The binder covered a patch of the protein-lysine methyltransferase METTL21D from Ascaridoidea made up of an N-terminal loop, an exposed strand, and a neighboring surface of mixed acidic and hydrophobic side chains.

Target sequence: MCDSDDPSKGCQYFVREMEFDGRNLKIHQECESDVGGVVWDSAIVACYYFLRNKHYWKRKEVLELGAGTGVCSIVLAMLGAYVKATDLPERLPLLRFNVTSNEEEVKVGGGAIEVESLDWNRTVSSVSSFDVILLIDLLYYVKGVESLVRTLRSLRAAELLCIYEERDIGEAHLAQKRFFELVSPYFDIVAVPTAELDPLFSDPAIFVFRLMHKEILSFKLVCIVYLTKWINLRRIMKWFRRC

Starting minibinder: DLIERLVRFVIANVRRFPRRFLKKQPIVFRFRSVGKQSKEFAEELKERLKEELEELAKEISKNNDVDVDVDIEIKPDGTLVLKIEFDINEKDDD

Structure prediction before any mutation:
Amino acid sequence: MCDSDDPSKGCQYFVREMEFDGRNLKIHQECESDVGGVVWDSAIVACYYFLRNKHYWKRKEVLELGAGTGVCSIVLAMLGAYVKATDLPERLPLLRFNVTSNEEEVKVGGGAIEVESLDWNRTVSSVSSFDVILLIDLLYYVKGVESLVRTLRSLRAAELLCIYEERDIGEAHLAQKRFFELVSPYFDIVAVPTAELDPLFSDPAIFVFRLMHKEILSFKLVCIVYLTKWINLRRIMKWFRRC
Amino acid sequence: DLIERLVRFVIANVRRFPRRFLKKQPIVFRFRSVGKQSKEFAEELKERLKEELEELAKEISKNNDVDVDVDIEIKPDGTLVLKIEFDINEKDDD
């Protein structure tokens, strides 16, 4: 029997109205779908964390992996960032819809958003560099963590911002443990202190980590060391030539 | 019956996402196929939703009083617009 009289038919989305930095956003969330089509608390914590230093984001180049509804990307673009918001192809319709639905607020803020598919289970080759890569609430399935880390190692970024909720249900704890095991040889990991989080929009179960690629830090130190050695070698060579 | 189906649909969707930070974040549903409905229908739907959503909110905001504001607008084209806002009152005594 067809369910043609069901009033829920044609209700594809419901809207979460949100205010960030005095500007109103309308974020469409998927009715009757899996978890990937709604705004999670980690995304809210992230958005209010961005606002704690809102001028930092102006003209920053940002990549978001697993952008979902796009709320984090949209907020950053409203703060003036240039954001590449990415997800699997099946997530892009919702992501594009939310970007379009809030494009006027983004224009006012001076930023921009580009929506693109990115599947980190496939090899990603890019010469693009970013100021920040966002990993907002991605760590809840163990499968795919290794591919995610491989992708992060191949991308160039000054900083990764990893925000997630600790959950006792499902695979989340294992995925989170595995992720940090795999990134720790390559990234310096710094927990953001509670005092730097929004006092109202934070929670003890939601963690904020900054990751800096060791090669980027080592490159800066190596460049300084090589320059110093090169200068010293030129001084030594001049000395020997006199003799 | 229509009211009951709408209530179940709204509750099912509100249950599916985390709600720690719902203060000042209205949730809006648009139902395009409900047809023109009376004032009495809207008041009954509002009362039923308020009752169910307040019960749900107590599960989320333990030890806090939660009041739920439900606003219903029936547009001329028959679209029912339902707006939900959670008013979480933090307890300072007790």

All structures and binding outcomes here were computed, not measured.

The binder's first helix lay along target Pro7, Ser8, Cys11, Cys31 and Glu32. The following loop placed Phe17, Arg20 and Phe21 around target Val38 to Val45, and the first strand made backbone hydrogen bonds with target Val15 and Glu17. Each mutant carried replacements in the binder and was compared with the incumbent, the best design up to that point.

## Mutant 1: F9M and P26K

Helical Phe9 had packed against target Ser8, Cys11, Cys31 and Glu32, while loop residue Pro26 met target Glu17. The mutant ranked about level with the incumbent and was not kept. Met9 retained only the cysteines, and Lys26 preserved the backbone hydrogen bond to Glu17. Binder Arg19 gained a salt bridge to target Glu165, so gains may have offset losses.

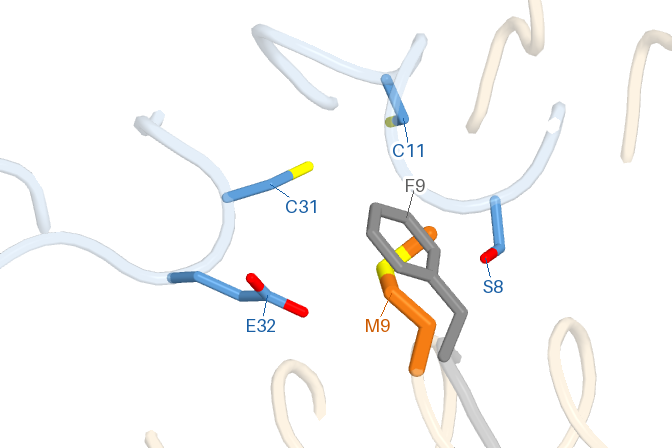
F9M beside target Ser8, Cys11, Cys31 and Glu32, with the old side chain gray, the new one orange and the target blue. The close-ups each come from a single predicted structure, whose polar contacts are dashed; only those that persist from model to model count as bonds in the text.

## Mutant 2: L6R and F9L

Leu6, a helical turn before Phe9, had rested on target Pro7. With both replaced, the design was a far poorer predicted binder and had no reliable pose. Adding charge beside a proline ring while removing an aromatic face plausibly weakened the helix's nonpolar packing.

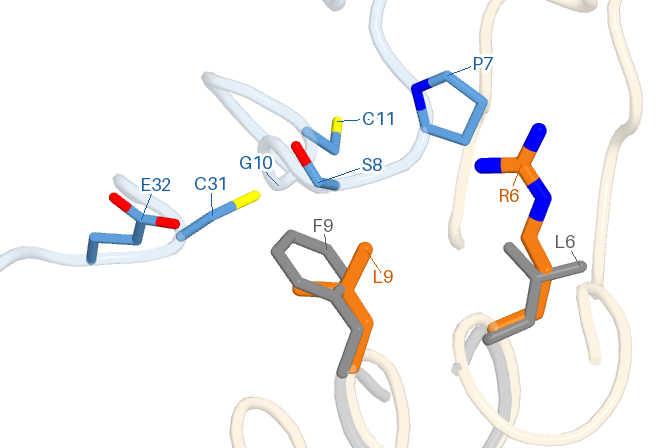
L6R and F9L near target Pro7, Ser8, Cys11 and Cys31.

## Mutant 3: I27L and F31Y

In the first strand, Ile27 had touched target Phe14, and Phe31 target Cys11. The pair was computed to be unfavorable, and its placement was uncertain. The tyrosine hydroxyl may have been hard to accommodate, though the two effects could not be separated.

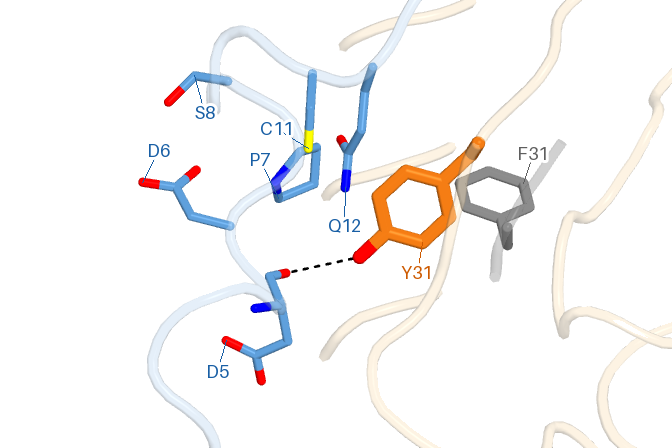
F31Y near target Pro7, Ser8, Cys11 and Gln12.

## Mutant 4: Q25H and R30L

Loop residue Gln25 had hydrogen-bonded to target Arg16 and contacted Met18; Arg30, in the strand, only grazed target Cys11 and Val15. The ranking was essentially unchanged, and the incumbent stayed. His25 packed against target Arg16, Met18, Ile44 and Phe201, perhaps compensating for the lost hydrogen bond, while Leu30 remained peripheral.

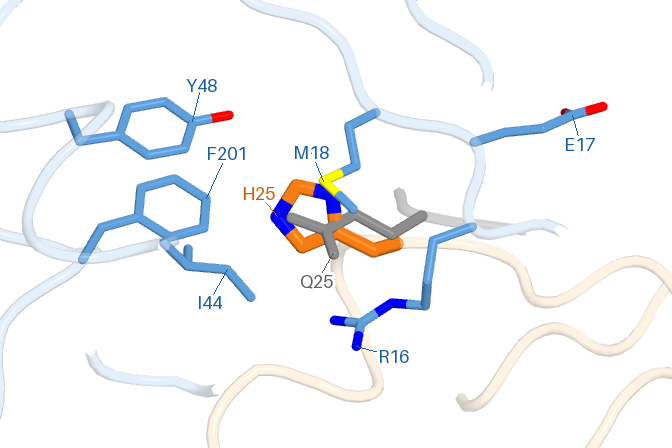
Q25H among target Arg16, Met18, Ile44 and Phe201.

## Mutant 5: R16F and R20K

Binder Arg16, in the helix, had leaned on target Glu32, and Arg20, in the loop, had formed salt bridges with target Asp41, Glu165 and Asp203. These replacements were predicted to destabilize the complex greatly, leaving no dependable pose. Lysine keeps the charge but probably could not span the carboxylates as a guanidinium group does. Phenylalanine beside a glutamate may also have cost something.

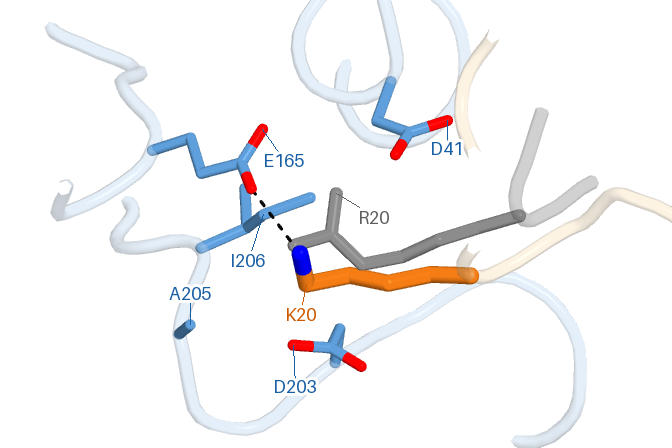
R20K with target Asp41, Glu165 and Asp203.

## Mutant 6: F9L and V34T

Phe9 had covered target Cys11 and Cys31, whereas loop residue Val34 merely brushed target Pro7. The mutant was inferior by the score and could not be placed with confidence. Given Val34's marginal contact, the shorter, branched leucine was the likelier cause.

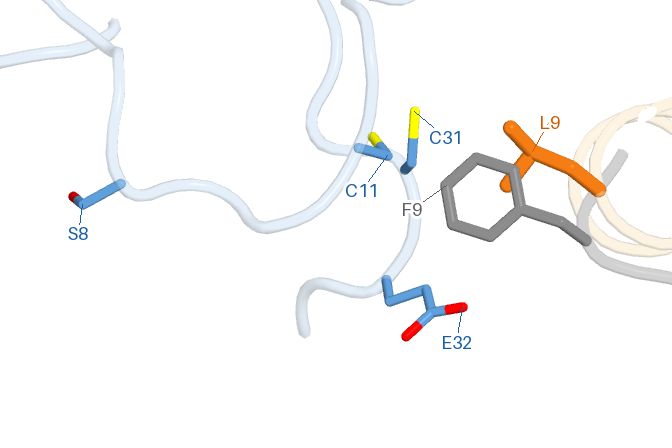
F9L facing target Ser8, Cys11, Cys31 and Glu32.

## Mutant 7: R5S and F9H

Helical Arg5 had lain against target Pro7, next to the patch under Phe9. This combination ranked lower, with no well-defined binding mode. Serine has little chain to pack with, and histidine's polar ring may have suited the target cysteines less than phenylalanine's.

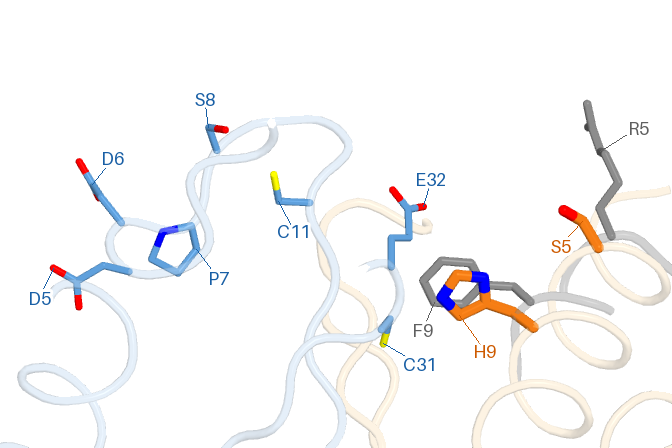
R5S and F9H near target Pro7, Cys11, Cys31 and Glu32.

## Mutant 8: F9Y and S33G

Phe9 had sat against the target cysteines, and binder Ser33, in a loop, had scarcely reached target Lys9. The result was far inferior by the score, and no trustworthy pose emerged. There may have been no room for a hydroxyl on the ring, or glycine may have loosened the loop.

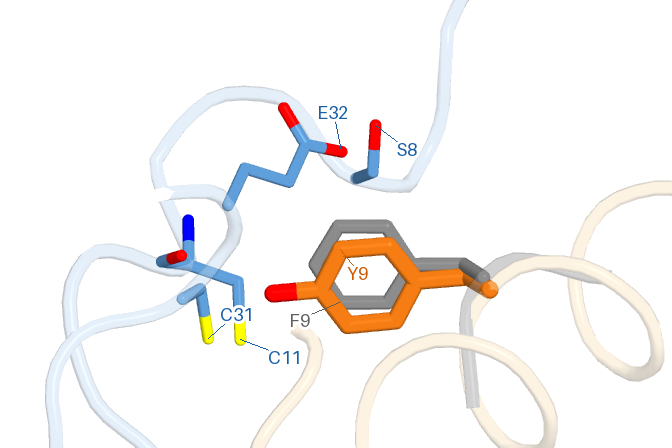
F9Y laid onto the incumbent's pose, with target Ser8, Cys11, Cys31 and Glu32.

## Mutant 9: R5Q and L6I

Arg5 and Leu6 had both packed on target Pro7. Replacing them gave a poorer predicted binder whose position was unresolved. Glutamine removed a positive charge near target Asp5 and Asp6, and β-branched isoleucine fits a helix less readily than leucine; either could have mattered.

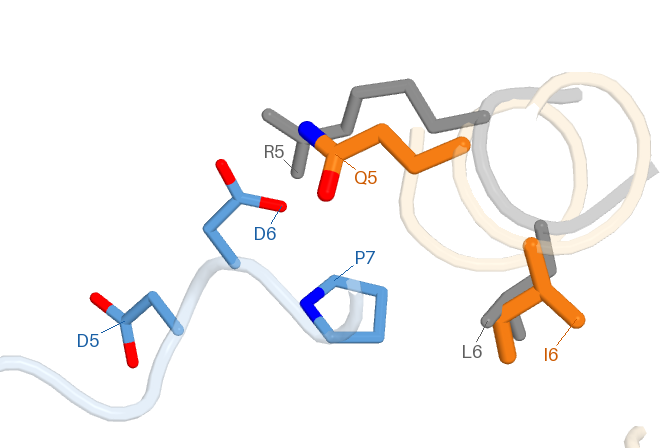
R5Q and L6I beside target Asp5, Asp6 and Pro7.

## Mutant 10: R20N and R30M

Arg20 had bridged the target's acidic cluster, while Arg30 lay at the edge of the interface. The mutant ranked far lower and lacked a credible pose. Since leucine had been tolerated at position 30, suspicion fell on asparagine, which is too short and uncharged to reproduce those salt bridges.

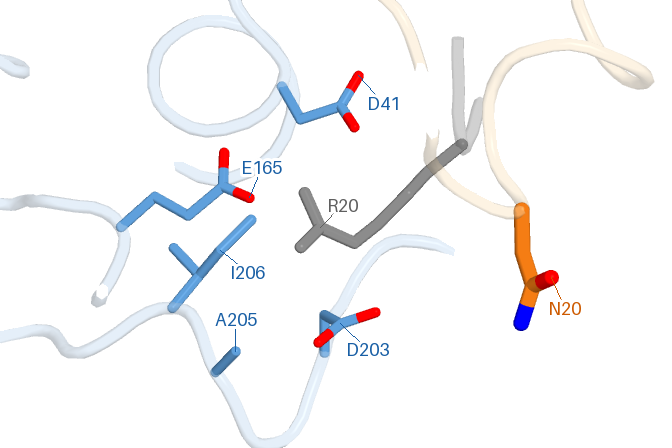
R20N near target Asp41, Glu165 and Asp203.

## Mutant 11: R5I and R20Y

Arg5 had contacted target Pro7, and Arg20 target Asp41, Glu165 and Asp203. Exchanging both was computed to be highly unfavorable, with the docking left uncertain. Every mutant lacking Arg20 had now fallen steeply, suggesting that the acidic cluster needed arginine, although each also carried a second replacement.

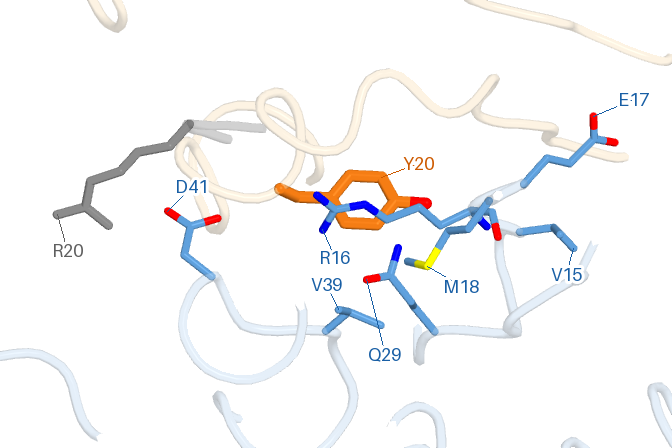
R20Y laid onto the incumbent's pose, with target Arg16, Gln29, Val39 and Asp41.

## Mutant 12: P26M and V28Y

Pro26 and Val28 had made backbone hydrogen bonds to target Glu17 and Val15, respectively, and both packed on Glu17. The replacements were predicted to destabilize the complex. Yet both bonds survived, and Tyr28 added packing on Val15 and a hydrogen bond to Glu17. The contacts did not explain the decline.

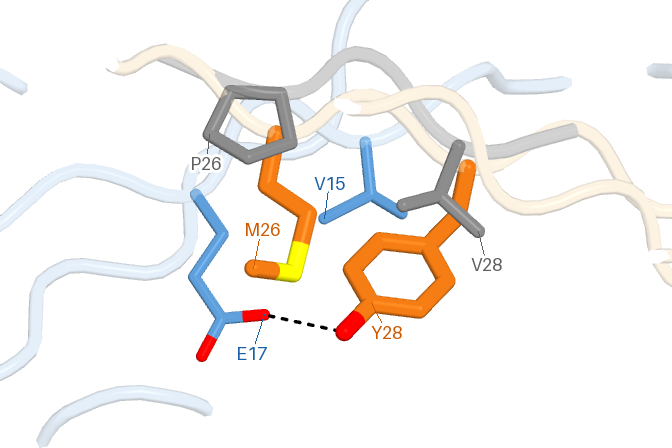
P26M and V28Y against target Val15 and Glu17.

## Mutant 13: R5M and F9L

Arg5 and Phe9 had held the helix against target Pro7 and the cysteines. This mutant ranked lower, without a convincing pose. Leu9 had now lost ground with three different partners, whereas Met9 had been tolerated, perhaps because its longer, flexible chain could still reach both cysteines.

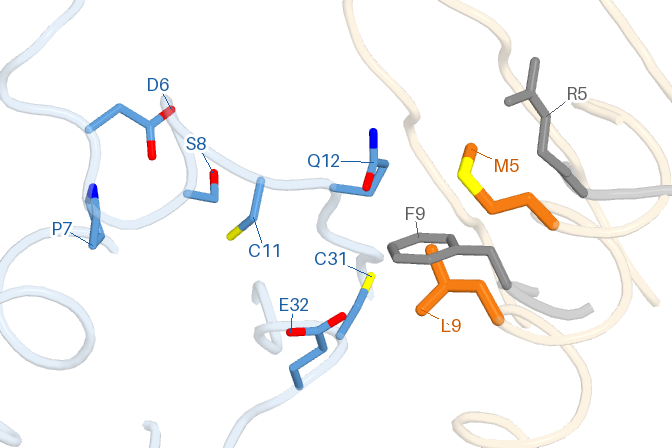
R5M and F9L near target Pro7, Ser8, Cys11 and Cys31.

## Mutant 14: F17K and P26Q

In the loop, Phe17 had nestled against target Phe14, Arg16 and Val38, and Pro26 against target Glu17. A far poorer predicted binder resulted, and its pose could not be trusted. Position 26 had already accepted lysine, so the likelier problem was exchanging a well-packed ring for a positive charge beside target Arg16.

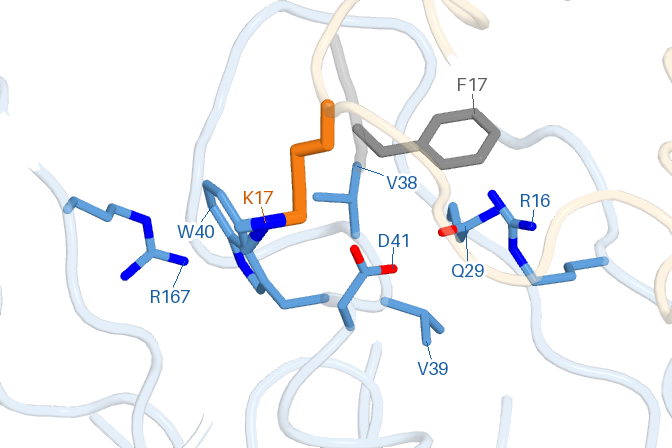
F17K near target Arg16, Gln29, Val38 and Trp40.

## Mutant 15: I27L and R30E

Ile27 had packed on target Phe14, while Arg30 made only glancing contact with target Cys11 and Val15. The mutant was far superior by the score and became the incumbent. Leu27 packed on target Arg16 instead, Glu30 hardly touched the target, and binder Arg5 gained a hydrogen bond to the backbone of target Asp5.

These modest shifts did not readily account for so large a gain. Because I27L had also appeared in the lower-ranking mutant 3, either the charge reversal mattered here or F31Y had masked a benefit there.

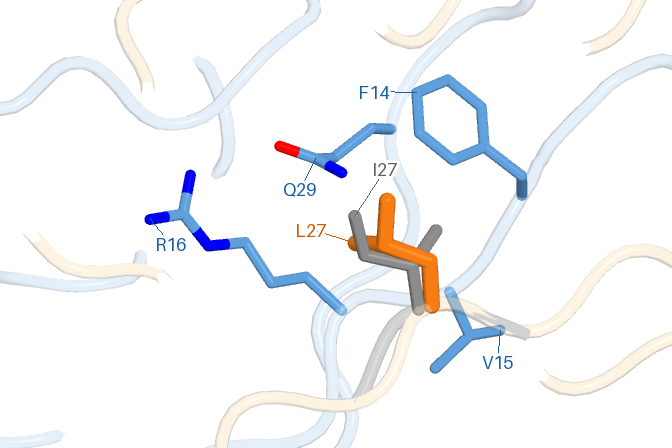
I27L beside target Phe14, Val15, Arg16 and Gln29.

## Mutant 16: L2W and V28T

In the new incumbent, helical Leu2 had no persistent target contact, and Val28 paired with the backbone of target Val15 and packed on Glu17. The replacements were predicted to stabilize the complex and were kept. Trp2 packed on target Pro7 and hydrogen-bonded to the backbone of Asp5, while binder Leu6 and Phe31 gained contact with target Ser8. Thr28 kept the strand pairing but lost the Glu17 packing. The indole may have secured the start of the helix, though neither replacement was tested alone.

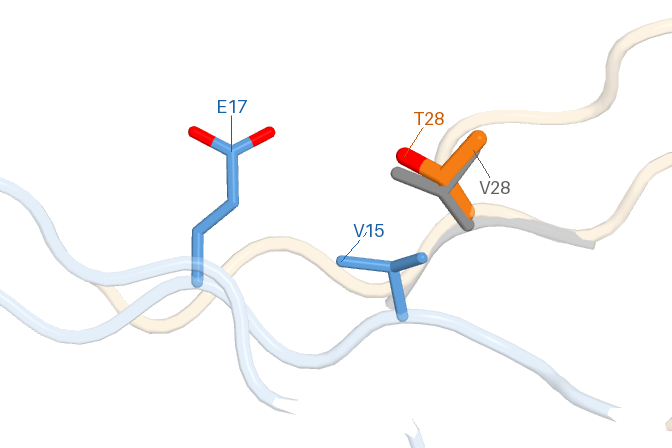
V28T beside target Val15 and Glu17.

## The resulting design and its target

The best design was mutant 16, carrying L2W, I27L, V28T and R30E. It ranked far higher than the starting design, and its interface was predicted with confidence.

Final sequence: DWIERLVRFVIANVRRFPRRFLKKQPLTFEFRSVGKQSKEFAEELKERLKEELEELAKEISKNNDVDVDVDIEIKPDGTLVLKIEFDINEKDDD

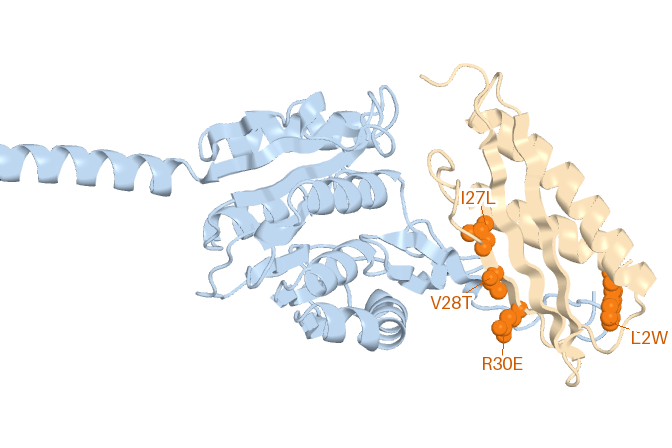
The final complex, with the target pale blue, the binder pale orange and the side chains that differ from the start as orange spheres.

With all replacements made in pairs, preferences at single positions remained inferences. The predictions favored arginine at binder position 20, facing target Asp41, Glu165 and Asp203, flanked by Phe17 on target Phe14 and Val38 and by the untested Phe21 on target Ile44, Val45 and Phe201. Along the helix, they favored phenylalanine or methionine at position 9 over the target cysteines, with Trp2, Arg5 and Leu6 around target Pro7. Binder Arg16 ended up hydrogen-bonded to the backbone of target Glu30, Ser33 and Asp34.

At the target's exposed strand, the predictions favored backbone pairing through binder positions 26 and 28, a small β-branched side chain at 28, and Leu27 together with Glu30. They argued against lysine, asparagine or tyrosine at position 20, lysine at 17, and leucine, histidine or tyrosine at 9. More tentatively, they disfavored tyrosine at 28 or 31 and the loss of arginine at 5 or 16.